The starting design is an 80-residue minibinder that lays its third helix across the strands of an AtuA-like ferredoxin-fold domain-containing protein from Actinomycetota, with its first helix at the edge of the site. Every structure and every verdict on binding here is a computer prediction, not a measurement.

Target: MRKPLGTIAGARSGDKGGDANLGVWVRTPEQYEWLERTLTVEKLKELLPEAAEVTRYELKNLRALNFVLHGLLGEGVASSTRFDPQAKALGEWVRSREIDIPEALL

Starting design: HKLSRRDYEEYLEILKKLLDFAKENPDIDPGTVAAIESLYDDLKNGPGDYDLEEVMETLMEIVGYIIMEEIRKVEEKKQQ

In silico complex, binder last:
């Protein structure tokens, strides 16, 4: 079913230097198996086109994925041209994006 | 959502492992170690007023900073 990712997932984002970090977590192991399979680097770039260089870390014990968005913020917050230069709302924006979620996980 | 007892116990165990890792790694920022320890101390005697979202938001922020710091160190060693 087409639903916002945030229907089943939490997200938190922040900055360090010119990079942004995005954590995405779910509540059950079944949801995590789907999340890991579905929210690939390529899928994240579809949802967030300004993300050019992305590294994904799988934190299965936390039922979470952690992405580093290299250089997303430029040379710090003052040089960024994006709307959210400190990536403070990035997690909420990613949660608002629609994705096909298996009905069994809803 | 308030933490269930099961979730609380799982996250407390994860938080303890993260704290031990952070204390053993001299390259992790002392402010980050202090943040992990403060959350652990708040939760070790019960879930208090925390809910799942608050715990996970804090954990993901801390883990993110640790990951980015480790990547920076690997890049610095490649310059040698």
């Amino acid at each position: 079913m087409r639903k916002p990712l945030g229907t089943i997932a939490g997200a938190r984002s922040g900055d360090k230097g010119g990079d942004a970090n995005l954590g995405v977590w779910v509540r059950t192991p079944e949801q995590y198996e789907w999340l890991e399979r579905t929210l690939t680097v390529e899928k994240l770039k579809e949802l967030l086109p300004e993300a050019a260089e992305v590294t994904r870390y799988e934190l299965k014990n936390l039922r979470a994925l952690n992405f580093v968005l290299h250089g997303l913020l430029g040379e710090g917050v003052a040089s960024s041209t994006r709307f959210d230069p400190q990536a403070k709302a990035l997690g909420e924006w990613v949660r608002s994006r629609e994705i096909d979620i298996p009905e069994a996980l809803l | 959502h308030k933490l269930s007892r099961r979730d609380y116990e799982e996250y407390l165990e994860i938080l303890k492992k993260l704290l031990d890792f952070a204390k053993e790694n001299p390259d992790i920022d002392p402010g980050t170690v202090a943040a992990i320890e403060s959350l652990y101390d708040d939760l070790k005697n019960g879930p208090g007023d925390y809910d799942l979202e608050e715990v996970m938001e804090t954990l993901m922020e801390i883990v993110g900073y640790i990951i980015m710091e480790e990547i920076r160190k690997v890049e610095e060693k490649k310059q040698q």

The binder's Met56, Met60, Ile67 and Met68 cover a surface that includes the target's Trp25, Ala64, Tyr57 and Val68. Around them, binder Glu10, Glu53, Glu61 and Glu69 pair with target Arg63, Arg27, Arg12 and Lys16, respectively. Mutations are always in the binder, and each variant is built on and compared with the incumbent, the best design so far.

Q: What comes of changing glutamate 57 to aspartate and methionine 68 to leucine?

A: Predicted binding is about the same, so the starting design stays. In helix 3, Asp57 trades contact with target Trp25 for a salt bridge to target Arg12. Leu68 keeps methionine's neighbors and adds target Asp15 and Ala20, suggesting that either hydrophobic side chain fits.

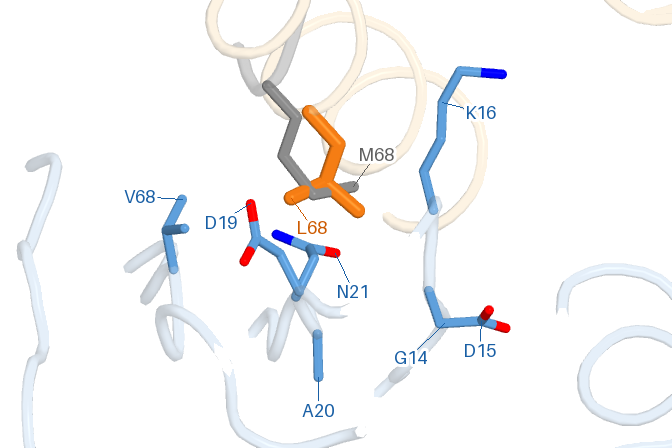
Methionine 68 to leucine near target Lys16, Asn21 and Val68, with the old side chain gray, the new one orange and target residues blue. Only one of the repeated predictions is pictured each time, with dashes for its possible hydrogen bonds; the text goes by what most predictions agree on, which may be fewer bonds.

Q: How about isoleucine 67 to glutamine with arginine 72 to leucine?

A: The model sees no real difference, and neither is kept. Gln67 still lies against target Tyr57 and Asn66 and adds a hydrogen bond to the latter. Leu72 replaces a like-charge encounter with target Lys16 by simple packing. Both look helpful, yet together they bring no gain.

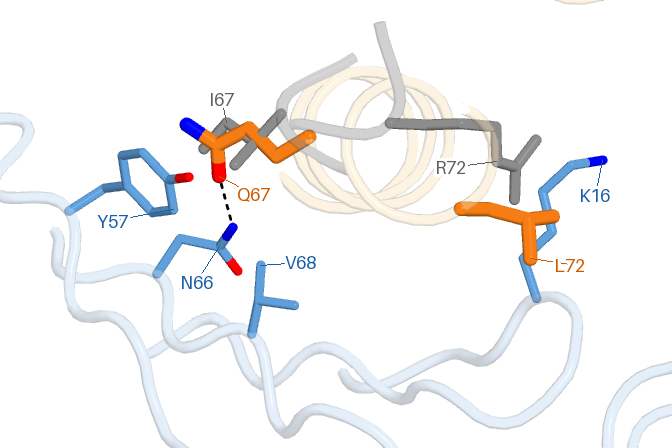
Isoleucine 67 to glutamine and arginine 72 to leucine, with target Lys16, Tyr57 and Asn66.

Q: What happens with isoleucine 71 to valine and glutamate 75 to lysine?

A: This is a better predicted binder and becomes the incumbent. Late in helix 3, Glu75 had no lasting partner, whereas Lys75 forms a salt bridge with target Asp19. The smaller Val71 only grazes target Tyr57, where isoleucine rested firmly. The new charge pair is the likelier cause, though it is not tested alone.

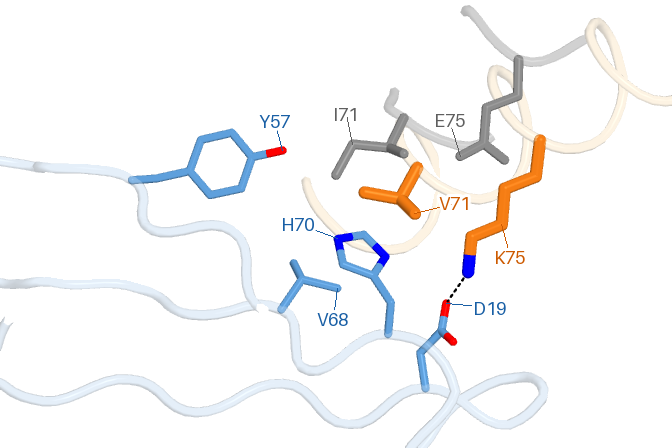
Isoleucine 71 to valine and glutamate 75 to lysine, with target Asp19, Tyr57 and His70.

Q: And glutamate 61 to tyrosine with valine 63 to tryptophan?

A: Expected affinity is essentially unchanged, and the incumbent stands. Trp63 fills out valine's faint contact with target Leu59 and Leu62, while Tyr61 stays against target Arg12 without the salt bridge. Binder Tyr11 also loses its hydrogen bond to target Arg63, so gains and losses may cancel.

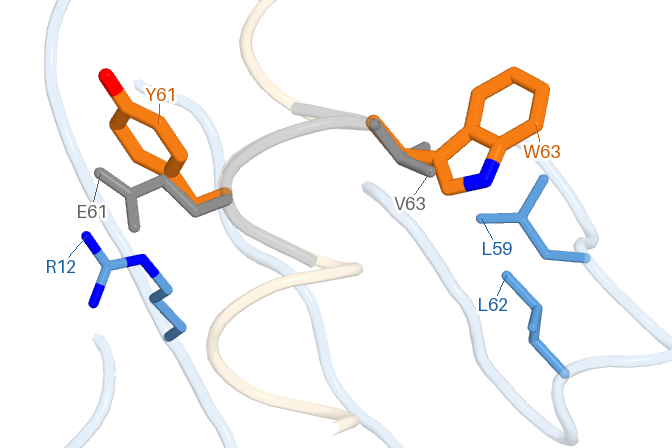
Glutamate 61 to tyrosine and valine 63 to tryptophan, with target Arg12, Leu59 and Leu62.

Q: What follows from methionine 60 to tyrosine and glycine 64 to methionine?

A: The variant is far less likely to bind, by the model, and is dropped. No reliable complex emerges. Met60 lay against target Trp25, Leu62 and Ala64, and Gly64 skimmed target Asn21 and Asn66. Larger side chains in the middle of helix 3 may hold it off the strands.

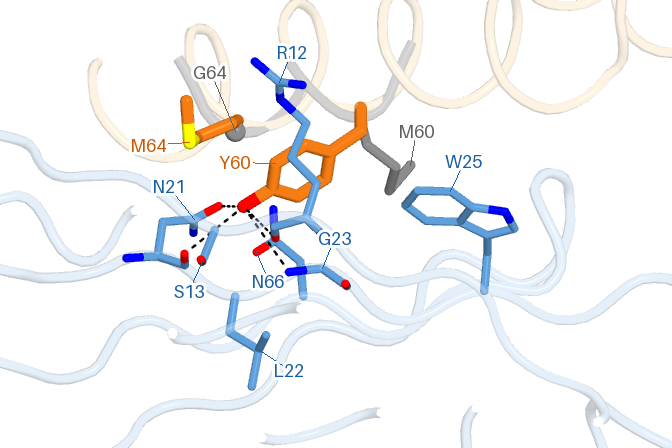
Methionine 60 to tyrosine and glycine 64 to methionine, with target Asn21, Gly23, Trp25 and Asn66.

Q: What about glutamate 10 to leucine, glutamate 53 to glutamine, isoleucine 67 to tyrosine and lysine 75 to tyrosine?

A: The combination underperforms in silico and is set aside. Its placement on the target is uncertain. It removes the charges that paired with target Arg27 and Asp19, puts a bulky ring where Ile67 met target Tyr57, and alters a marginal helix 1 contact. No single mutation can be blamed.

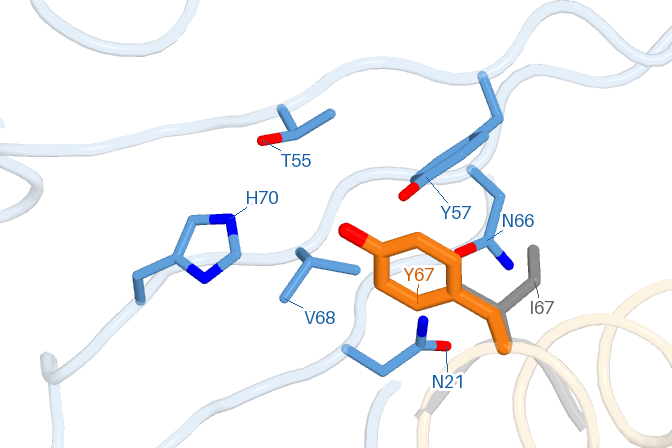
Isoleucine 67 to tyrosine, laid onto the incumbent's pose, with target Tyr57, Asn66 and Val68.

Q: How does leucine 52 to valine with glutamate 53 to asparagine fare?

A: It performs like the incumbent in silico and is not adopted. Early in helix 3, Val52 loses leucine's contact with target Arg27, and Asn53 gives up the salt bridge to that arginine, merely brushing target Trp25. Those contacts appear dispensable.

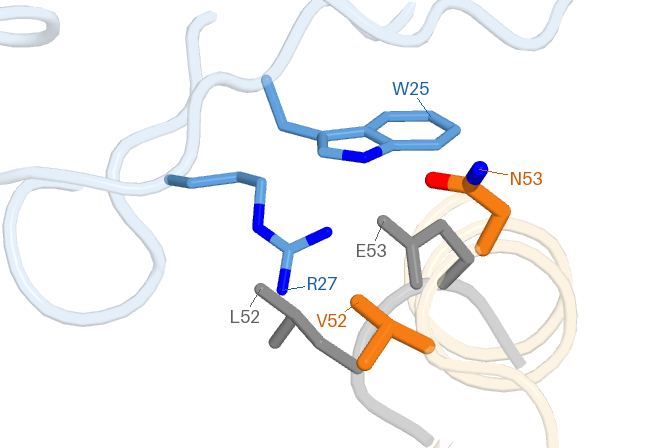
Leucine 52 to valine and glutamate 53 to asparagine, with target Trp25 and Arg27.

Q: What is the effect of methionine 60 to phenylalanine and glycine 64 to proline?

A: The result is a much poorer predicted binder, and the incumbent stays. The model cannot dock it convincingly. A rigid ring may not fit where flexible Met60 lay beside target Trp25, and proline tends to break a helix. Either could be responsible.

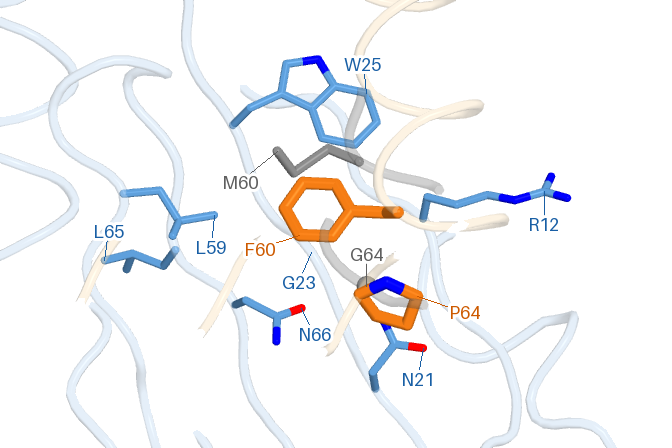
Methionine 60 to phenylalanine and glycine 64 to proline, with target Gly23, Trp25 and Asn66.

Q: What if methionine 68 goes to aspartate and valine 71 to asparagine?

A: The pair is expected to reduce affinity sharply and is discarded. No dependable binding mode remains. Met68 sat among the target's Lys16, Asp19, Ala20, Asn21 and Val68, with binder Val71 nearby. Since leucine was tolerated at 68, the likely trouble is lost hydrophobic cover and an acid close to target Asp19.

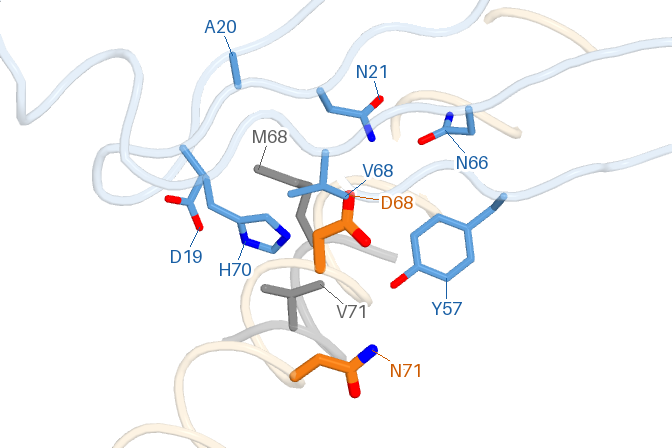
Methionine 68 to aspartate and valine 71 to asparagine, laid onto the incumbent's pose, with target Asp19, Asn21 and Val68.

Q: Where do glutamate 53 to aspartate and glutamate 61 to arginine lead?

A: The variant outperforms the incumbent in silico and replaces it. The shorter Asp53 keeps the salt bridge to target Arg27 and adds a hydrogen bond to target Trp25, a plausible source of the gain. Arg61 still touches target Arg12 but now carries the same charge, so that salt bridge is evidently not essential.

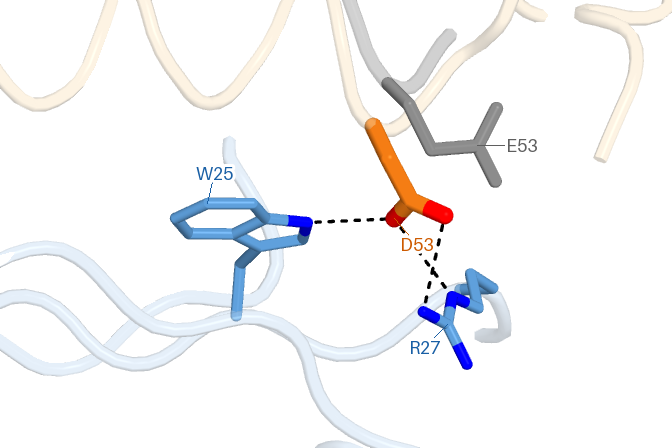
Glutamate 53 to aspartate, with target Trp25 and Arg27.

Q: What do glutamate 57 to tyrosine and arginine 61 to lysine do?

A: Predicted binding holds level, and neither carries forward. The binder's new Tyr57 meets target Arg12 and Trp25 just as glutamate did, and Lys61 stays against that arginine. This stretch of helix 3 seems to accept varied side chains.

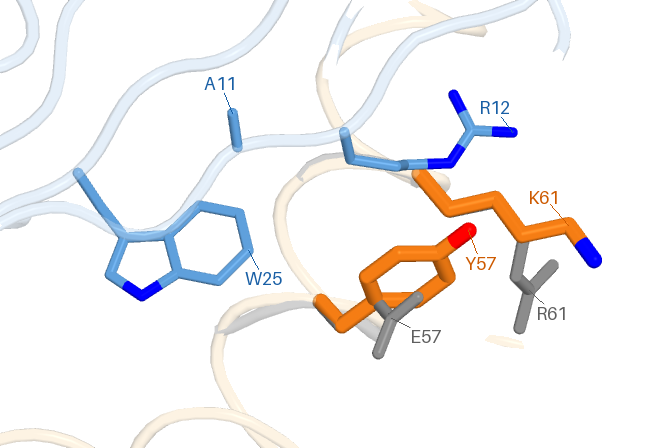
Glutamate 57 to tyrosine and arginine 61 to lysine, with target Arg12 and Trp25.

Q: How does the model judge leucine 52 to glutamate with glutamate 69 to methionine?

A: It finds the variant about as likely to bind, so the incumbent remains. Glu52 comes only loosely near target Arg27 and Arg63, and Met69 gives up the salt bridge to target Lys16. Placing an acid near arginines does not guarantee a pairing.

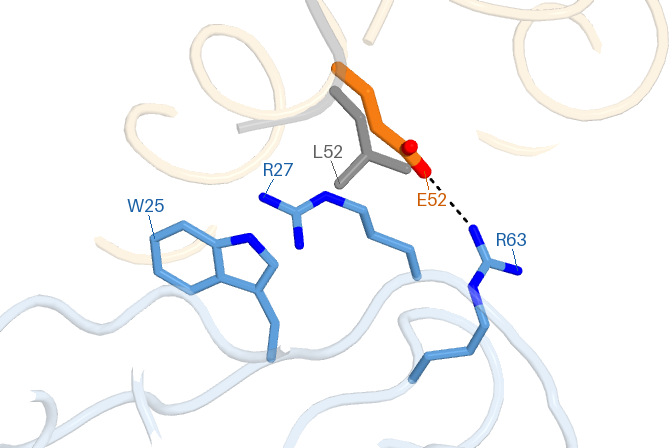
Leucine 52 to glutamate, with target Arg27 and Arg63.

Q: What results from leucine 52 to tyrosine and glutamate 57 to serine?

A: These mutations are expected to enhance affinity, and both are kept. Tyr52 retains leucine's contact with target Arg27 and hydrogen bonds to the target's Val26 backbone and Arg63. Ser57 leaves target Arg12 but stays against target Trp25. Tyrosine's long ring and hydroxyl probably reach partners that leucine, valine and glutamate could not hold, though serine may contribute.

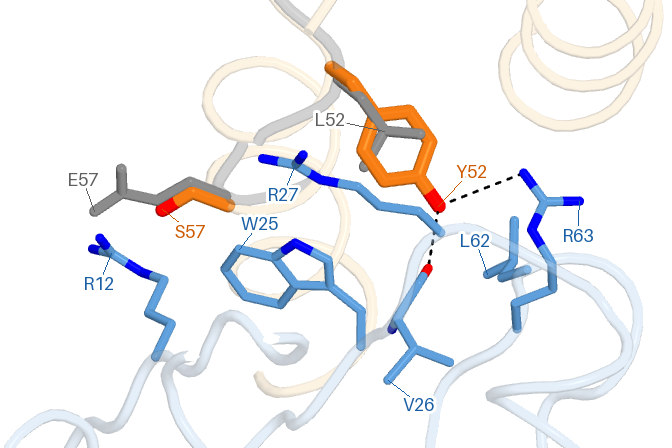
Leucine 52 to tyrosine and glutamate 57 to serine, with target Trp25, Val26, Arg27 and Arg63.

Q: What about aspartate 7 to glutamine and glutamate 10 to aspartate?

A: This makes a poorer predicted binder, and it is not kept. In helix 1, the salt bridge to target Arg63 passes from Asp7 to Asp10, while Gln7 hydrogen bonds to the backbone of target Arg27. Position 7 may be the better place for the acid, but the contacts do not clearly explain the decline.

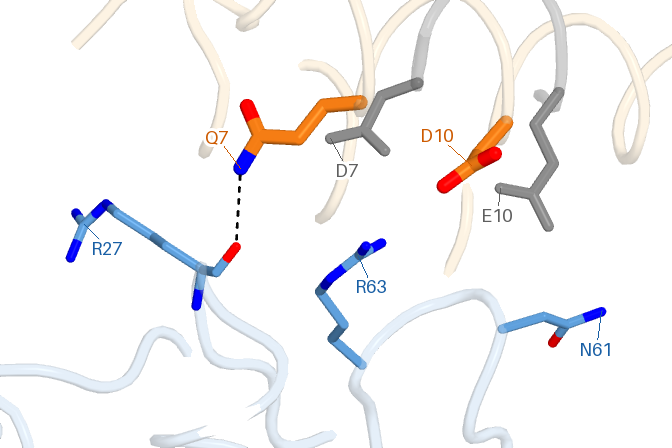
Aspartate 7 to glutamine and glutamate 10 to aspartate, with target Arg27, Asn61 and Arg63.

Q: And tyrosine 65 to aspartate with isoleucine 67 to glutamate?

A: The variant is less likely to bind, by the model, so the incumbent holds. Asp65 only brushes target Lys16, where tyrosine no longer had a stable contact. Glu67 touches target Tyr57 and Asn66 and hydrogen bonds to the latter, as the tolerated glutamine did. Partly burying a charge may be the cost, or aspartate may weaken the helix.

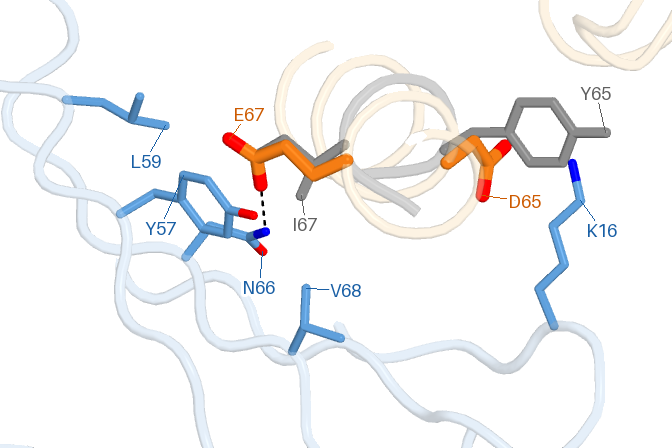
Tyrosine 65 to aspartate and isoleucine 67 to glutamate, with target Lys16, Tyr57 and Asn66.

Q: What comes of threonine 58 to aspartate and leucine 59 to isoleucine?

A: The pair outperforms in silico, giving a new incumbent. In helix 3, Ile59 settles against target Leu62, which leucine hardly reached, and binder Lys75 gains contact with target His70. Position 58 has no regular target partner either way, so a snugger hydrophobic fit is the likelier explanation.

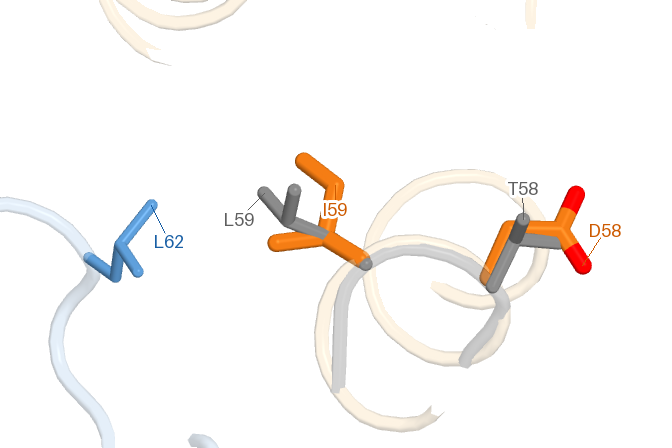
Threonine 58 to aspartate and leucine 59 to isoleucine, with target Leu62.

Q: What happens with histidine 1 to serine, lysine 17 to glutamine, aspartate 29 to glutamate and glutamate 69 to aspartate?

A: Predicted affinity improves, and all four carry forward. Ser1 loosens histidine's contact with target Arg27, Gln17 in helix 1 stays clear of the target, Glu29 in a loop just reaches target Lys16, and Asp69 preserves the salt bridge to that lysine. These small shifts leave the gain unexplained.

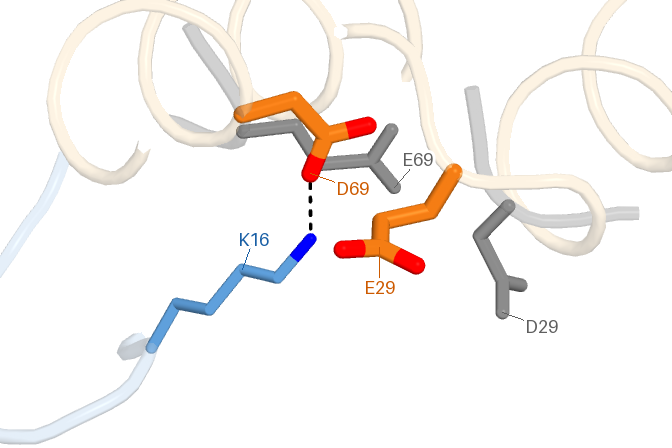
Aspartate 29 to glutamate and glutamate 69 to aspartate, with target Lys16.

Q: What about glutamate 10 to serine, glutamate 29 to aspartate, isoleucine 59 to alanine and methionine 60 to arginine?

A: The variant underperforms badly in silico and is dropped. The model finds no trustworthy arrangement. Glu10 and Glu29 made only glancing contacts, but Ile59 met target Leu62, and Met60 spanned the target's Gly23, Trp25, Leu59, Leu62 and Ala64. Shrinking one hydrophobic side chain and charging the other probably undoes this central patch.

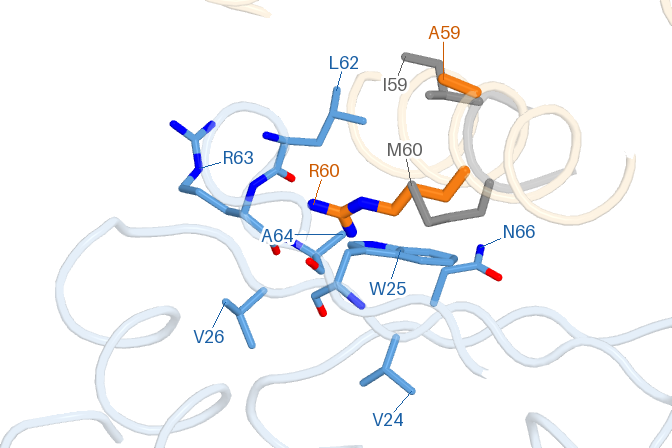
Isoleucine 59 to alanine and methionine 60 to arginine, laid onto the incumbent's pose, with target Trp25, Leu62 and Ala64.

The best design overall is the incumbent with Ser1, Gln17, Glu29 and Asp69. It is a far better predicted binder than the start, with a confidently modelled interface.

Final design: SKLSRRDYEEYLEILKQLLDFAKENPDIEPGTVAAIESLYDDLKNGPGDYDYDEVMSDIMRIVGYIIMDEVRKVKEKKQQ

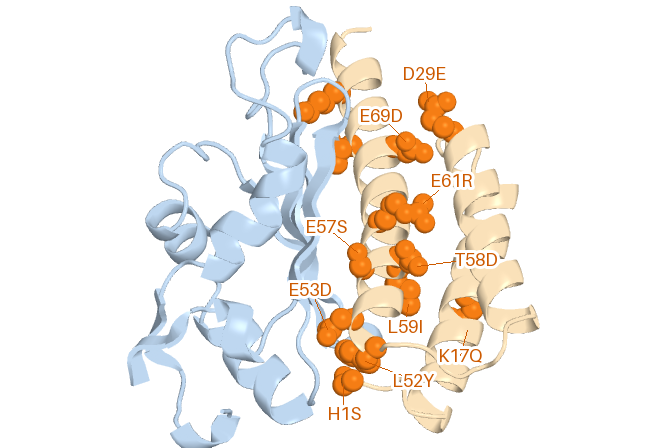
The final complex, with the target pale blue, the binder pale orange and side chains that differ from the start as orange spheres.

Q: What does this target want from a binder?

A: The predictions favor a hydrophobic face on helix 3. Binder Met56, Ile59 and Met60 cover the patch around target Trp25 and Leu62, helped by Tyr11 and Ile14 from helix 1, while Gly64 leaves room for a close approach. Position 67 suits an uncharged side chain against target Tyr57, and 68 suits methionine or leucine near target Asn21.

At the rim, they favor polar groups that reach specific partners: binder Tyr52 for the target's Val26 backbone and Arg63, Asp53 for target Trp25 and Arg27, Asp7 for target Arg63, and Lys75 for target Asp19 and His70. Binder positions 57, 61 and 69 are more forgiving.

They disfavor rings or charge at binder position 60, bulk or proline at 64, and acids at 67 or 68. Each of these appears only alongside other mutations, so the individual warnings remain inferences.